# Maturing a Nanobody Against the Cold Shock Protein from Desulfobacterales

The target is a small cold shock protein, a member of a family known for binding single-stranded nucleic acids. The site studied here poses a mixed chemical problem. Aromatic side chains (Trp8, Phe15, Phe17, Phe28 and His30) offer greasy surface, but lysines (Lys7, Lys13, Lys25 and Lys57) surround them, with Asp26 as a lone acid. A binder must cover the rings without mishandling the charge.

Target sequence: MSNGIVKWFSESKGFGFIEHAGGGKDVFVHHSGINASGFKVLNEGDHVSFDIEDGPKGPSAANVTVI

The binder is a nanobody, a single antibody domain, numbered sequentially along the chain shown.

Starting design: DVQLVESGGGLVQPGGSLRLSCAASGRSISTDDMGWFRQAPGKEREFVVAISSGGSTIDAVSLEGRFTISRDNAKNTVYLQINSLRPEDTAVYYCASGRVDYLPALAYEEAYDYWGQGTLVTVSS

Computed backbone of the complex, before any changes:
Amino acid sequence: MSNGIVKWFSESKGFGFIEHAGGGKDVFVHHSGINASGFKVLNEGDHVSFDIEDGPKGPSAANVTVI
Amino acid sequence: DVQLVESGGGLVQPGGSLRLSCAASGRSISTDDMGWFRQAPGKEREFVVAISSGGSTIDAVSLEGRFTISRDNAKNTVYLQINSLRPEDTAVYYCASGRVDYLPALAYEEAYDYWGQGTLVTVSS
């Protein structure tokens, strides 16, 4: 489990980036990885918890929850 | 009726150079972000380089700066200059266009709305 702040998110494109609290490279998030009922979007500045998964295109955020 | 058509691919020797073109029609690219991706046989398509509508560029660090994008808005065309070609650069190269307000997003296919059919570059081994 990791914590971070949403750095950028596009509702129309369905993806964004999370600035990891521990530093390092920003973490990609696809809207399908957002753990919310209903409309799966994030807003710049949201505080989130998430898991990091390794994928074929590199690390991405999963189970992203606004806290 | 938006079309992106890549050209300039072919067989090249290792160490050589090649310039690919991407001619757009159906819309002006002057307000678009433009990107180049490639897909080698048996691999997933990967990011190469992109240029924002404002002229800022981002490239894949693993490619060591050998790939340079430029645009000519008057000709509605984007170029990819490939230098110091290696056998691992063999791939189909795709041009793409989209609009985002965040330069790092251009490294991701999700940023792009229109894609070309691709042009094959083969580097002899």

Its third loop, CDR3, made the modelled contacts. Val100, Tyr102, Ala105, Tyr108 and Glu110 lay against the target's aromatic residues, Val100 also touched the target's Lys13, and Ala111 and Asp113 bonded to that lysine. Every structure and binding result below was computed by a model, not measured. Each mutant was compared with the incumbent, the best design so far.

## Tyr102Gln

Binding was evaluated for Tyr102Gln, which was predicted to hurt binding badly. In the incumbent, the binder's Tyr102 covered the target's Trp8 and Phe17. The mutant had no reliable modelled placement, so its new contacts are unknown. Losing an aromatic ring from an aromatic patch, with nothing else changed to compensate, may explain the drop. The starting design remained the incumbent.

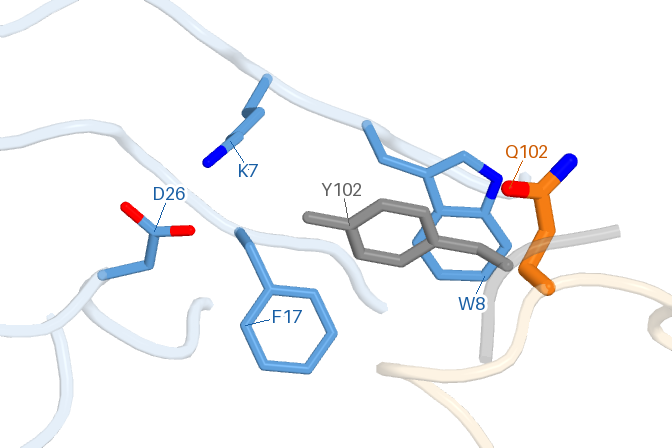
Tyr102Gln laid onto the earlier design's pose, with the old side chain gray, the new one orange and the target's Lys7, Trp8, Phe17 and Asp26 blue. Each close-up shows one of several predicted models, with close polar atoms joined by dashes; some don't hold up in repeat predictions, and the text doesn't count them.

## Asp101Glu + Tyr102Met + Glu110Ser

In the Asp101Glu + Tyr102Met + Glu110Ser mutant, the bond with the target was predicted to be far weaker than in the incumbent. Asp101 had made only slight contact with the target's Trp8, Tyr102 had covered Trp8 and Phe17, and Glu110 had rested on Phe15. No dependable pose emerged, and the loss cannot be assigned to one substitution. Removing the Tyr102 ring is one plausible contributor. The incumbent stayed.

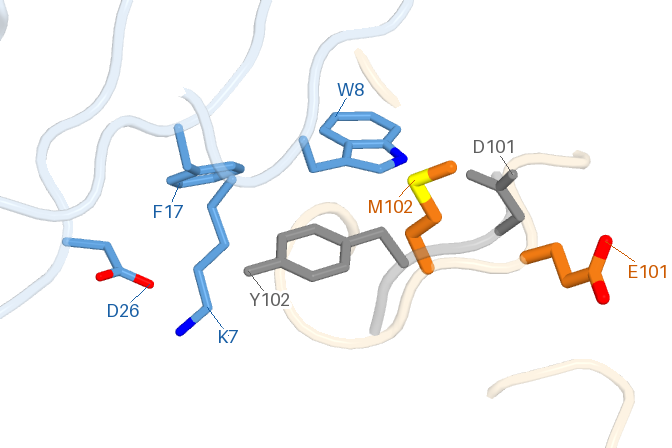
Tyr102Met and Asp101Glu laid onto the earlier design's pose, near the target's Lys7, Trp8, Phe17 and Asp26.

## Glu109Pro + Ala111Pro + Asp113Ser

Incorporating Glu109Pro + Ala111Pro + Asp113Ser was predicted to reduce affinity greatly. Ala111 had bonded to the target's Lys13 through its backbone and touched Phe15, while Asp113 had formed a salt bridge with Lys13. Glu109 had only grazed Lys57. Serine carries no charge to pair with a lysine, and proline lacks the backbone N–H of other residues, so weaker anchoring at Lys13 is a reasonable inference. The mutant's pose was too uncertain to confirm it, and the design was not carried forward.

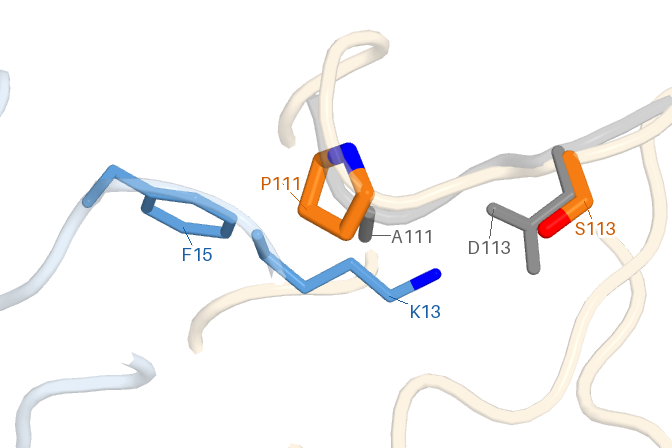
Ala111Pro and Asp113Ser laid onto the earlier design's pose, beside the target's Lys13 and Phe15.

## Arg99Thr + Asp101Tyr + Tyr108Lys

The effect of Arg99Thr + Asp101Tyr + Tyr108Lys on binding, judged against the incumbent, was predicted to be a large reduction. Tyr108 had covered three target rings, Phe15, Phe17 and Phe28; Arg99 and Asp101 had made only marginal contact with Lys13 and Trp8. A charged lysine probably suits that aromatic cluster poorly, though the substitutions were not separated and no trustworthy pose was found. The incumbent was unchanged.

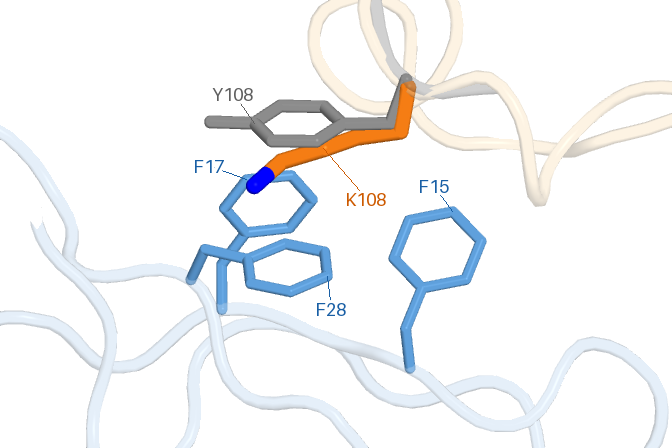
Tyr108Lys laid onto the earlier design's pose, facing the target's Phe15, Phe17 and Phe28.

## Pro104Arg

For binding to the target, Pro104Arg was predicted to be harmful. Pro104 had touched the target's Phe17 only lightly. The new arginine formed a salt bridge with Asp26, and the binder's Glu110 gained one with Lys57, yet the arginine also sat near Lys7. Repulsion between those like charges may have outweighed the gains. The starting design was kept.

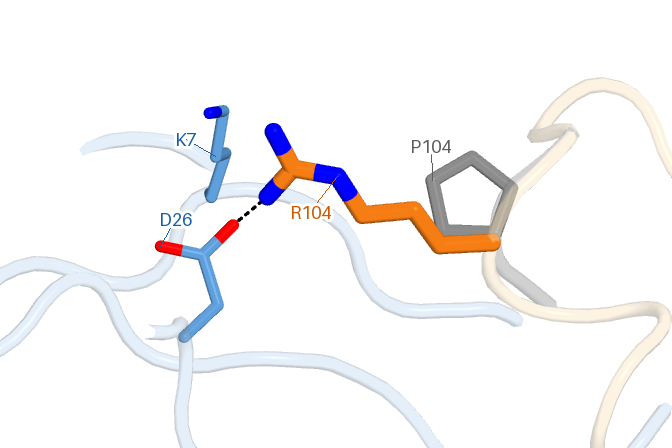
Pro104Arg, with the target's Lys7 and Asp26.

## Ser56Lys

Carrying Ser56Lys, the binder was predicted to form an interaction with the target that matched that of the incumbent. This position lies in CDR2, a different loop, and neither serine nor lysine held a lasting contact with the target. A side chain that meets nothing would be expected to change little. The substitution was not adopted.

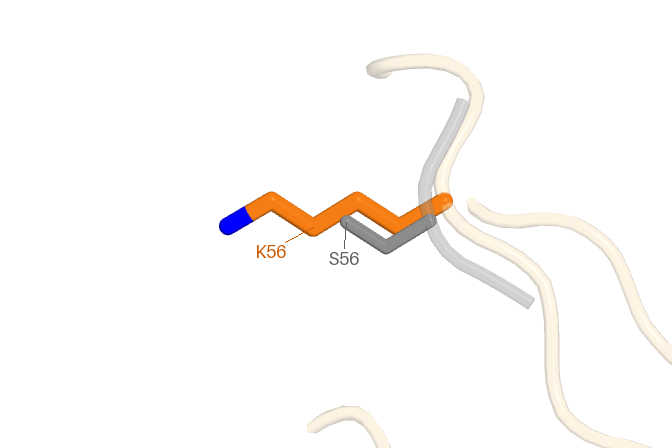
Ser56Lys in CDR2, with no target residue close enough to be drawn.

## Ala105Leu

Binding was evaluated for Ala105Leu, which was predicted to hurt binding severely. The binder's small Ala105 had sat against the target's Trp8 and Phe15. Leucine is also greasy, so polarity does not account for the result; its extra bulk may have been hard to fit. The model could not settle on a pose, so this remains an inference. The incumbent stood.

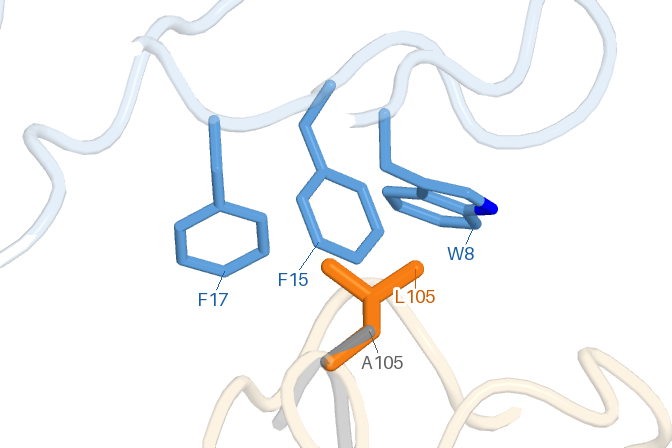
Ala105Leu laid onto the earlier design's pose, near the target's Trp8, Phe15 and Phe17.

## Val100Pro

In the Val100Pro mutant, the bond with the target was predicted to be weaker than in the incumbent. Val100 had touched both Trp8 and Lys13 of the target; Pro100 kept Trp8 but lost Lys13. Tyr108 gained contact with Lys57, which evidently did not make up the difference in the prediction. The lost Lys13 contact is the likeliest visible cause. The starting design again remained.

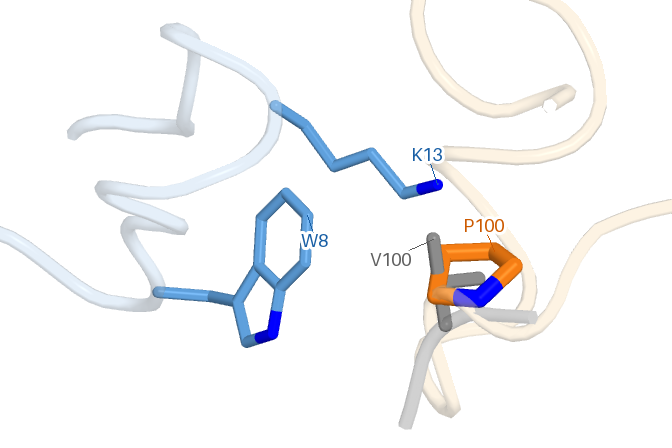
Val100Pro, with the target's Trp8 and Lys13.

## Arg99Tyr + Val100Phe + Tyr108Leu

Incorporating Arg99Tyr + Val100Phe + Tyr108Leu was predicted to reduce affinity greatly. Val100 had rested on the target's Trp8 and Lys13, Tyr108 had covered Phe15, Phe17 and Phe28, and Arg99 had contributed little. Leucine is greasy but has no ring, which may matter against three phenylalanines. With three substitutions and no credible pose, the blame cannot be divided. The incumbent was retained.

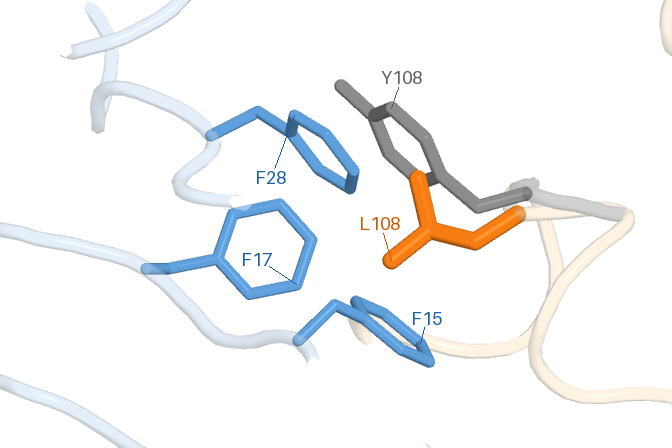
Tyr108Leu laid onto the earlier design's pose, facing the target's Phe15, Phe17 and Phe28.

## Glu110Leu

The effect of Glu110Leu on binding, judged against the incumbent, was predicted to be an improvement. Both the old glutamate and the new leucine lay against the target's Phe15, but leucine offers a greasy surface where glutamate brought a charge, probably a better match for a ring. The binder's Tyr102 also gained a hydrogen bond to Asp26. This mutant became the new incumbent.

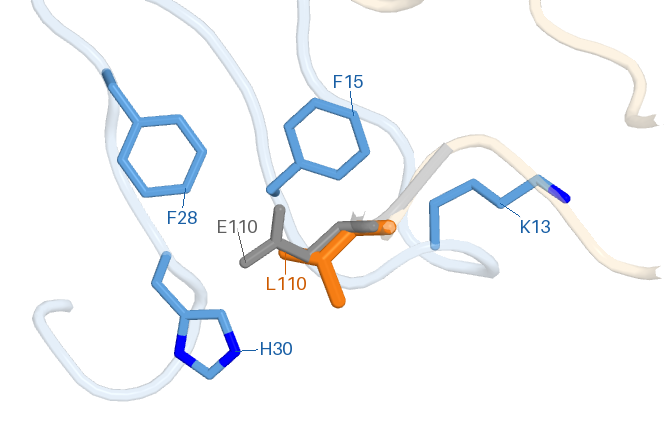
Glu110Leu, with the target's Lys13, Phe15, Phe28 and His30.

## Asp101Pro + Pro104Arg + Ala107Met

For binding to the target, Asp101Pro + Pro104Arg + Ala107Met was predicted to be inconsequential. Asp101's hydrogen bond to Trp8 gave way to packing by Pro101. Arg104 covered Phe17 and bonded to the backbone of Asp26 and Lys57, while Met107 bonded to Lys57 through its own backbone and covered that residue. Against this, Ala105 lost Trp8, and Tyr108 lost Phe15 and Phe17. Gains and losses may have cancelled. The Leu110 design stayed the incumbent.

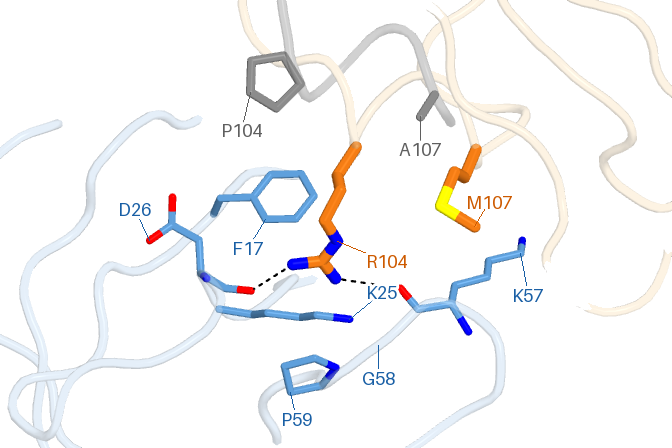
Pro104Arg and Ala107Met, with the target's Phe17, Lys25, Asp26, Lys57, Gly58 and Pro59.

## Tyr102Gln + Pro104Arg + Ala107Met

Carrying Tyr102Gln + Pro104Arg + Ala107Met, the binder was predicted to form an interaction that matched that of the incumbent. Gln102 kept its contacts with Trp8 and Phe17 and its hydrogen bond to Asp26, added one to Trp8, and gave up Lys7. Arg104 bonded to the backbone of Asp26, Lys57 and Pro59, and Met107 engaged Lys57. Ala105 gained Phe17, but Val100 and Asp101 lost their Trp8 contacts and Tyr108 lost Phe15. Again, the trade was plausibly even, and the incumbent did not change.

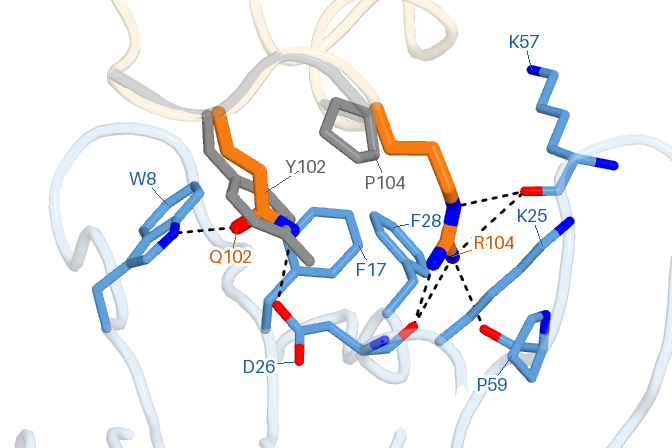
Tyr102Gln and Pro104Arg, with the old binder laid onto the new pose and the target's Trp8, Phe17, Lys25, Asp26, Phe28, Lys57 and Pro59 shown.

## Val100Tyr

Binding was evaluated for Val100Tyr, which was predicted to hurt binding badly. The binder's Val100 had sat against the target's Trp8 and Lys13. Tyrosine is much larger, and the site may not have had room for it, though no firm pose was available to show this. The Leu110 design remained the incumbent.

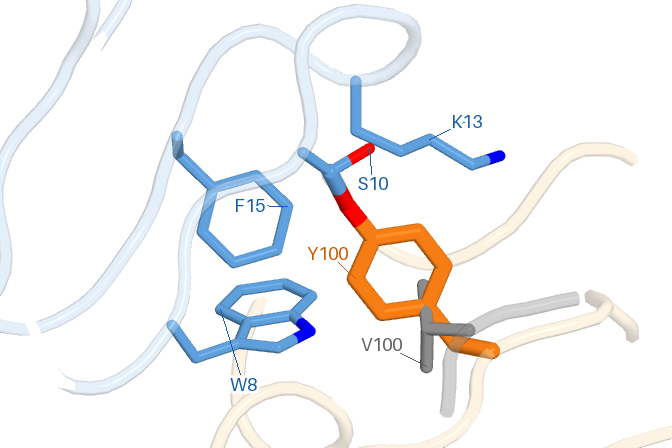
Val100Tyr, with the target's Trp8, Ser10, Lys13 and Phe15.

## Asp101Pro + Tyr102Gln + Pro104Arg

In the Asp101Pro + Tyr102Gln + Pro104Arg mutant, the bond with the target was predicted to be stronger than in the incumbent. Pro101 packed against Trp8 in place of Asp101's hydrogen bond. Gln102 bonded to Trp8 and Asp26 while still covering Trp8 and Phe17. Arg104 covered Phe17 and bonded to the backbone of Asp26 and Lys57. Ala105 gained Phe17, though Tyr108 lost Phe15. The added polar bonds may have helped, but no single substitution can claim the credit. This mutant became the incumbent.

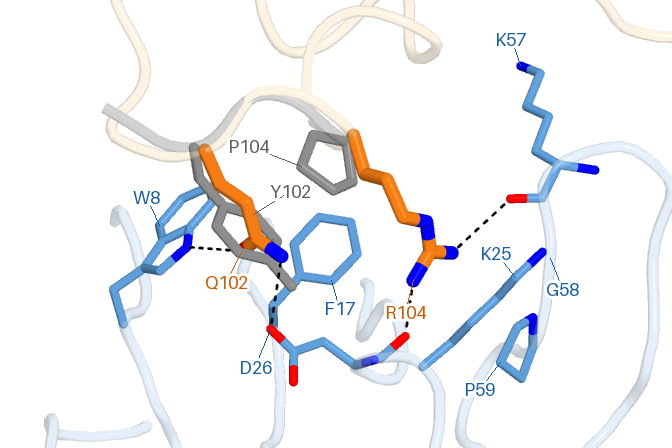
Tyr102Gln and Pro104Arg, with the old binder laid onto the new pose and the target's Trp8, Phe17, Lys25, Asp26, Lys57, Gly58 and Pro59 shown.

## Ala105Leu, in the new incumbent

Incorporating Ala105Leu was predicted to reduce affinity greatly. In this background, Ala105 touched Trp8, Phe15 and Phe17 of the target. A larger side chain may not have fitted among those three rings, but the pose was too unsure to check. The incumbent was kept.

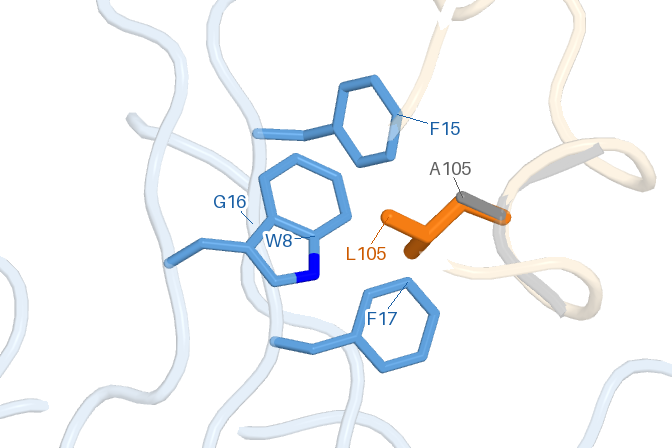
Ala105Leu laid onto the earlier design's pose, near the target's Trp8, Phe15, Gly16 and Phe17.

## Pro101Lys + Tyr108Trp + Tyr112Phe

The effect of Pro101Lys + Tyr108Trp + Tyr112Phe on binding, judged against the incumbent, was predicted to be a large reduction. Pro101 had packed on Trp8, Tyr108 on Phe28 and Lys57, and Tyr112 had only brushed Lys13. Placing a charged lysine where proline met a ring may have contributed. The three changes came together without a usable pose, so their shares are unknown. The incumbent held.

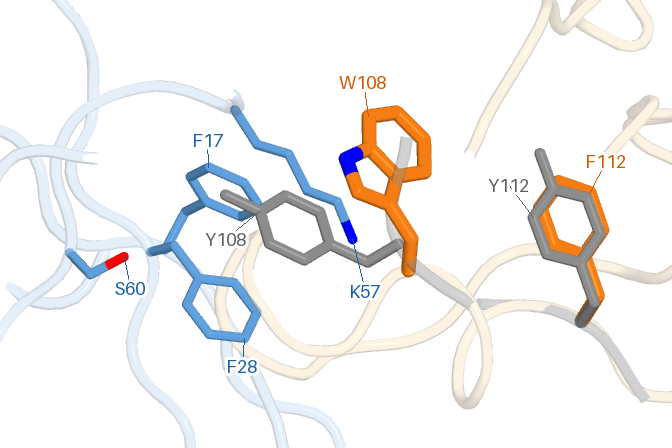
Tyr108Trp and Tyr112Phe laid onto the earlier design's pose, near the target's Phe17, Phe28, Lys57 and Ser60.

## Pro101Phe

For binding to the target, Pro101Phe was predicted to be very harmful. The compact Pro101 had packed on the target's Trp8. Phenylalanine could in principle meet another ring, so its greater size is the more likely difficulty, although the model offered no pose firm enough to test that. The incumbent was unchanged.

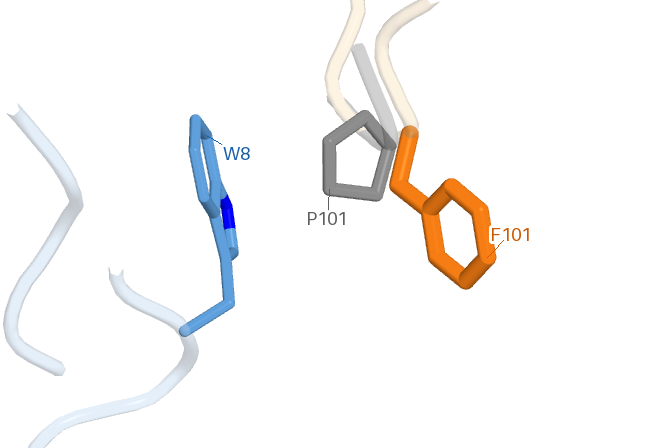
Pro101Phe laid onto the earlier design's pose, beside the target's Trp8.

## Pro101Leu + Tyr108Met + Tyr112Phe

Carrying Pro101Leu + Tyr108Met + Tyr112Phe, the binder was predicted to form an interaction far weaker than that of the incumbent. The incumbent's Pro101 had met Trp8, and its Tyr108 had met Phe28 and Lys57; Tyr112 had made little contact. Replacing Tyr108 with methionine removed a ring, a possible cost, but the cause could not be isolated or seen in a reliable pose. The incumbent stayed in place.

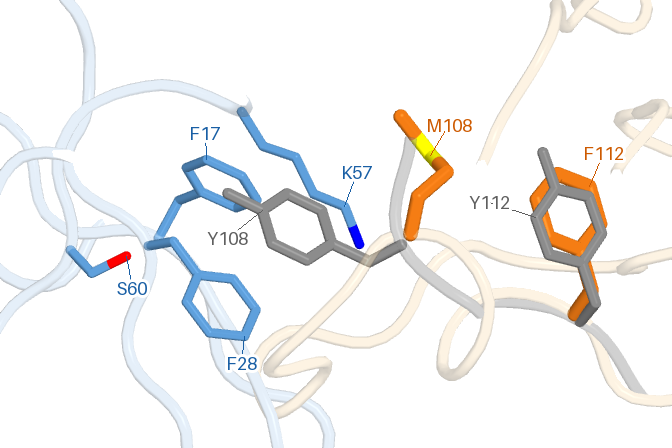
Tyr108Met and Tyr112Phe laid onto the earlier design's pose, near the target's Phe17, Phe28, Lys57 and Ser60.

## Ala107Met

Binding was evaluated for Ala107Met, which was predicted to help binding. The binder's Ala107 already bonded to the target's Lys57 through its backbone. Met107 kept that bond and also packed on Lys57, probably because its longer side chain offers more surface. This mutant replaced the incumbent.

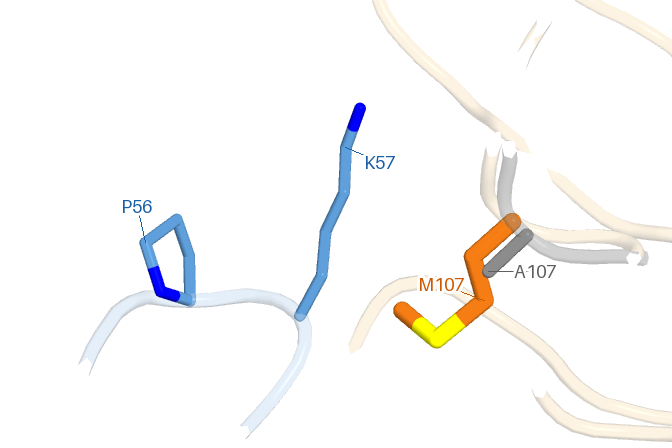
Ala107Met, with the target's Pro56 and Lys57.

## The overall best design

The last mutant was the best overall, predicted to bind far better than the starting design. It carries Asp101Pro + Tyr102Gln + Pro104Arg + Ala107Met + Glu110Leu.

Final design: DVQLVESGGGLVQPGGSLRLSCAASGRSISTDDMGWFRQAPGKEREFVVAISSGGSTIDAVSLEGRFTISRDNAKNTVYLQINSLRPEDTAVYYCASGRVPQLRALMYELAYDYWGQGTLVTVSS

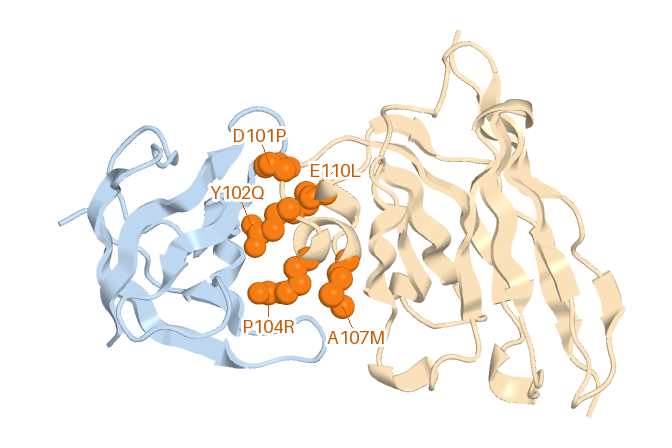
The whole final complex, with the target pale blue, the binder pale orange and the side chains that differ from the start shown as orange spheres.

## What this target wants from a binder

The predictions favor a CDR3 that covers the target's rings with well-sized side chains and uses polar groups at the edges. Position 105 should stay small: leucine was predicted to fail there in two backgrounds. Position 100 favors valine, since proline and tyrosine each lost ground alone. Position 101 accepted proline within a successful combination, whereas phenylalanine alone did badly.

Position 110 favors a greasy side chain against Phe15, and position 107 a longer one, methionine, over Lys57. Tyrosine is the safest choice at 108; lysine, leucine, tryptophan and methionine all accompanied large losses, though never alone. Keeping Ala111 and Asp113 at Lys13 also looks prudent, on the evidence of one combined mutant.

Positions 102 and 104 depend on context. Glutamine and arginine were each predicted to hurt when introduced alone into the starting design, yet both belong to the best one, where they bond to Asp26 and its surroundings. What to avoid, then, is bulk at 100, 101 and 105, positive charge close to Lys7, and the assumption that a substitution rejected once will fail in every background.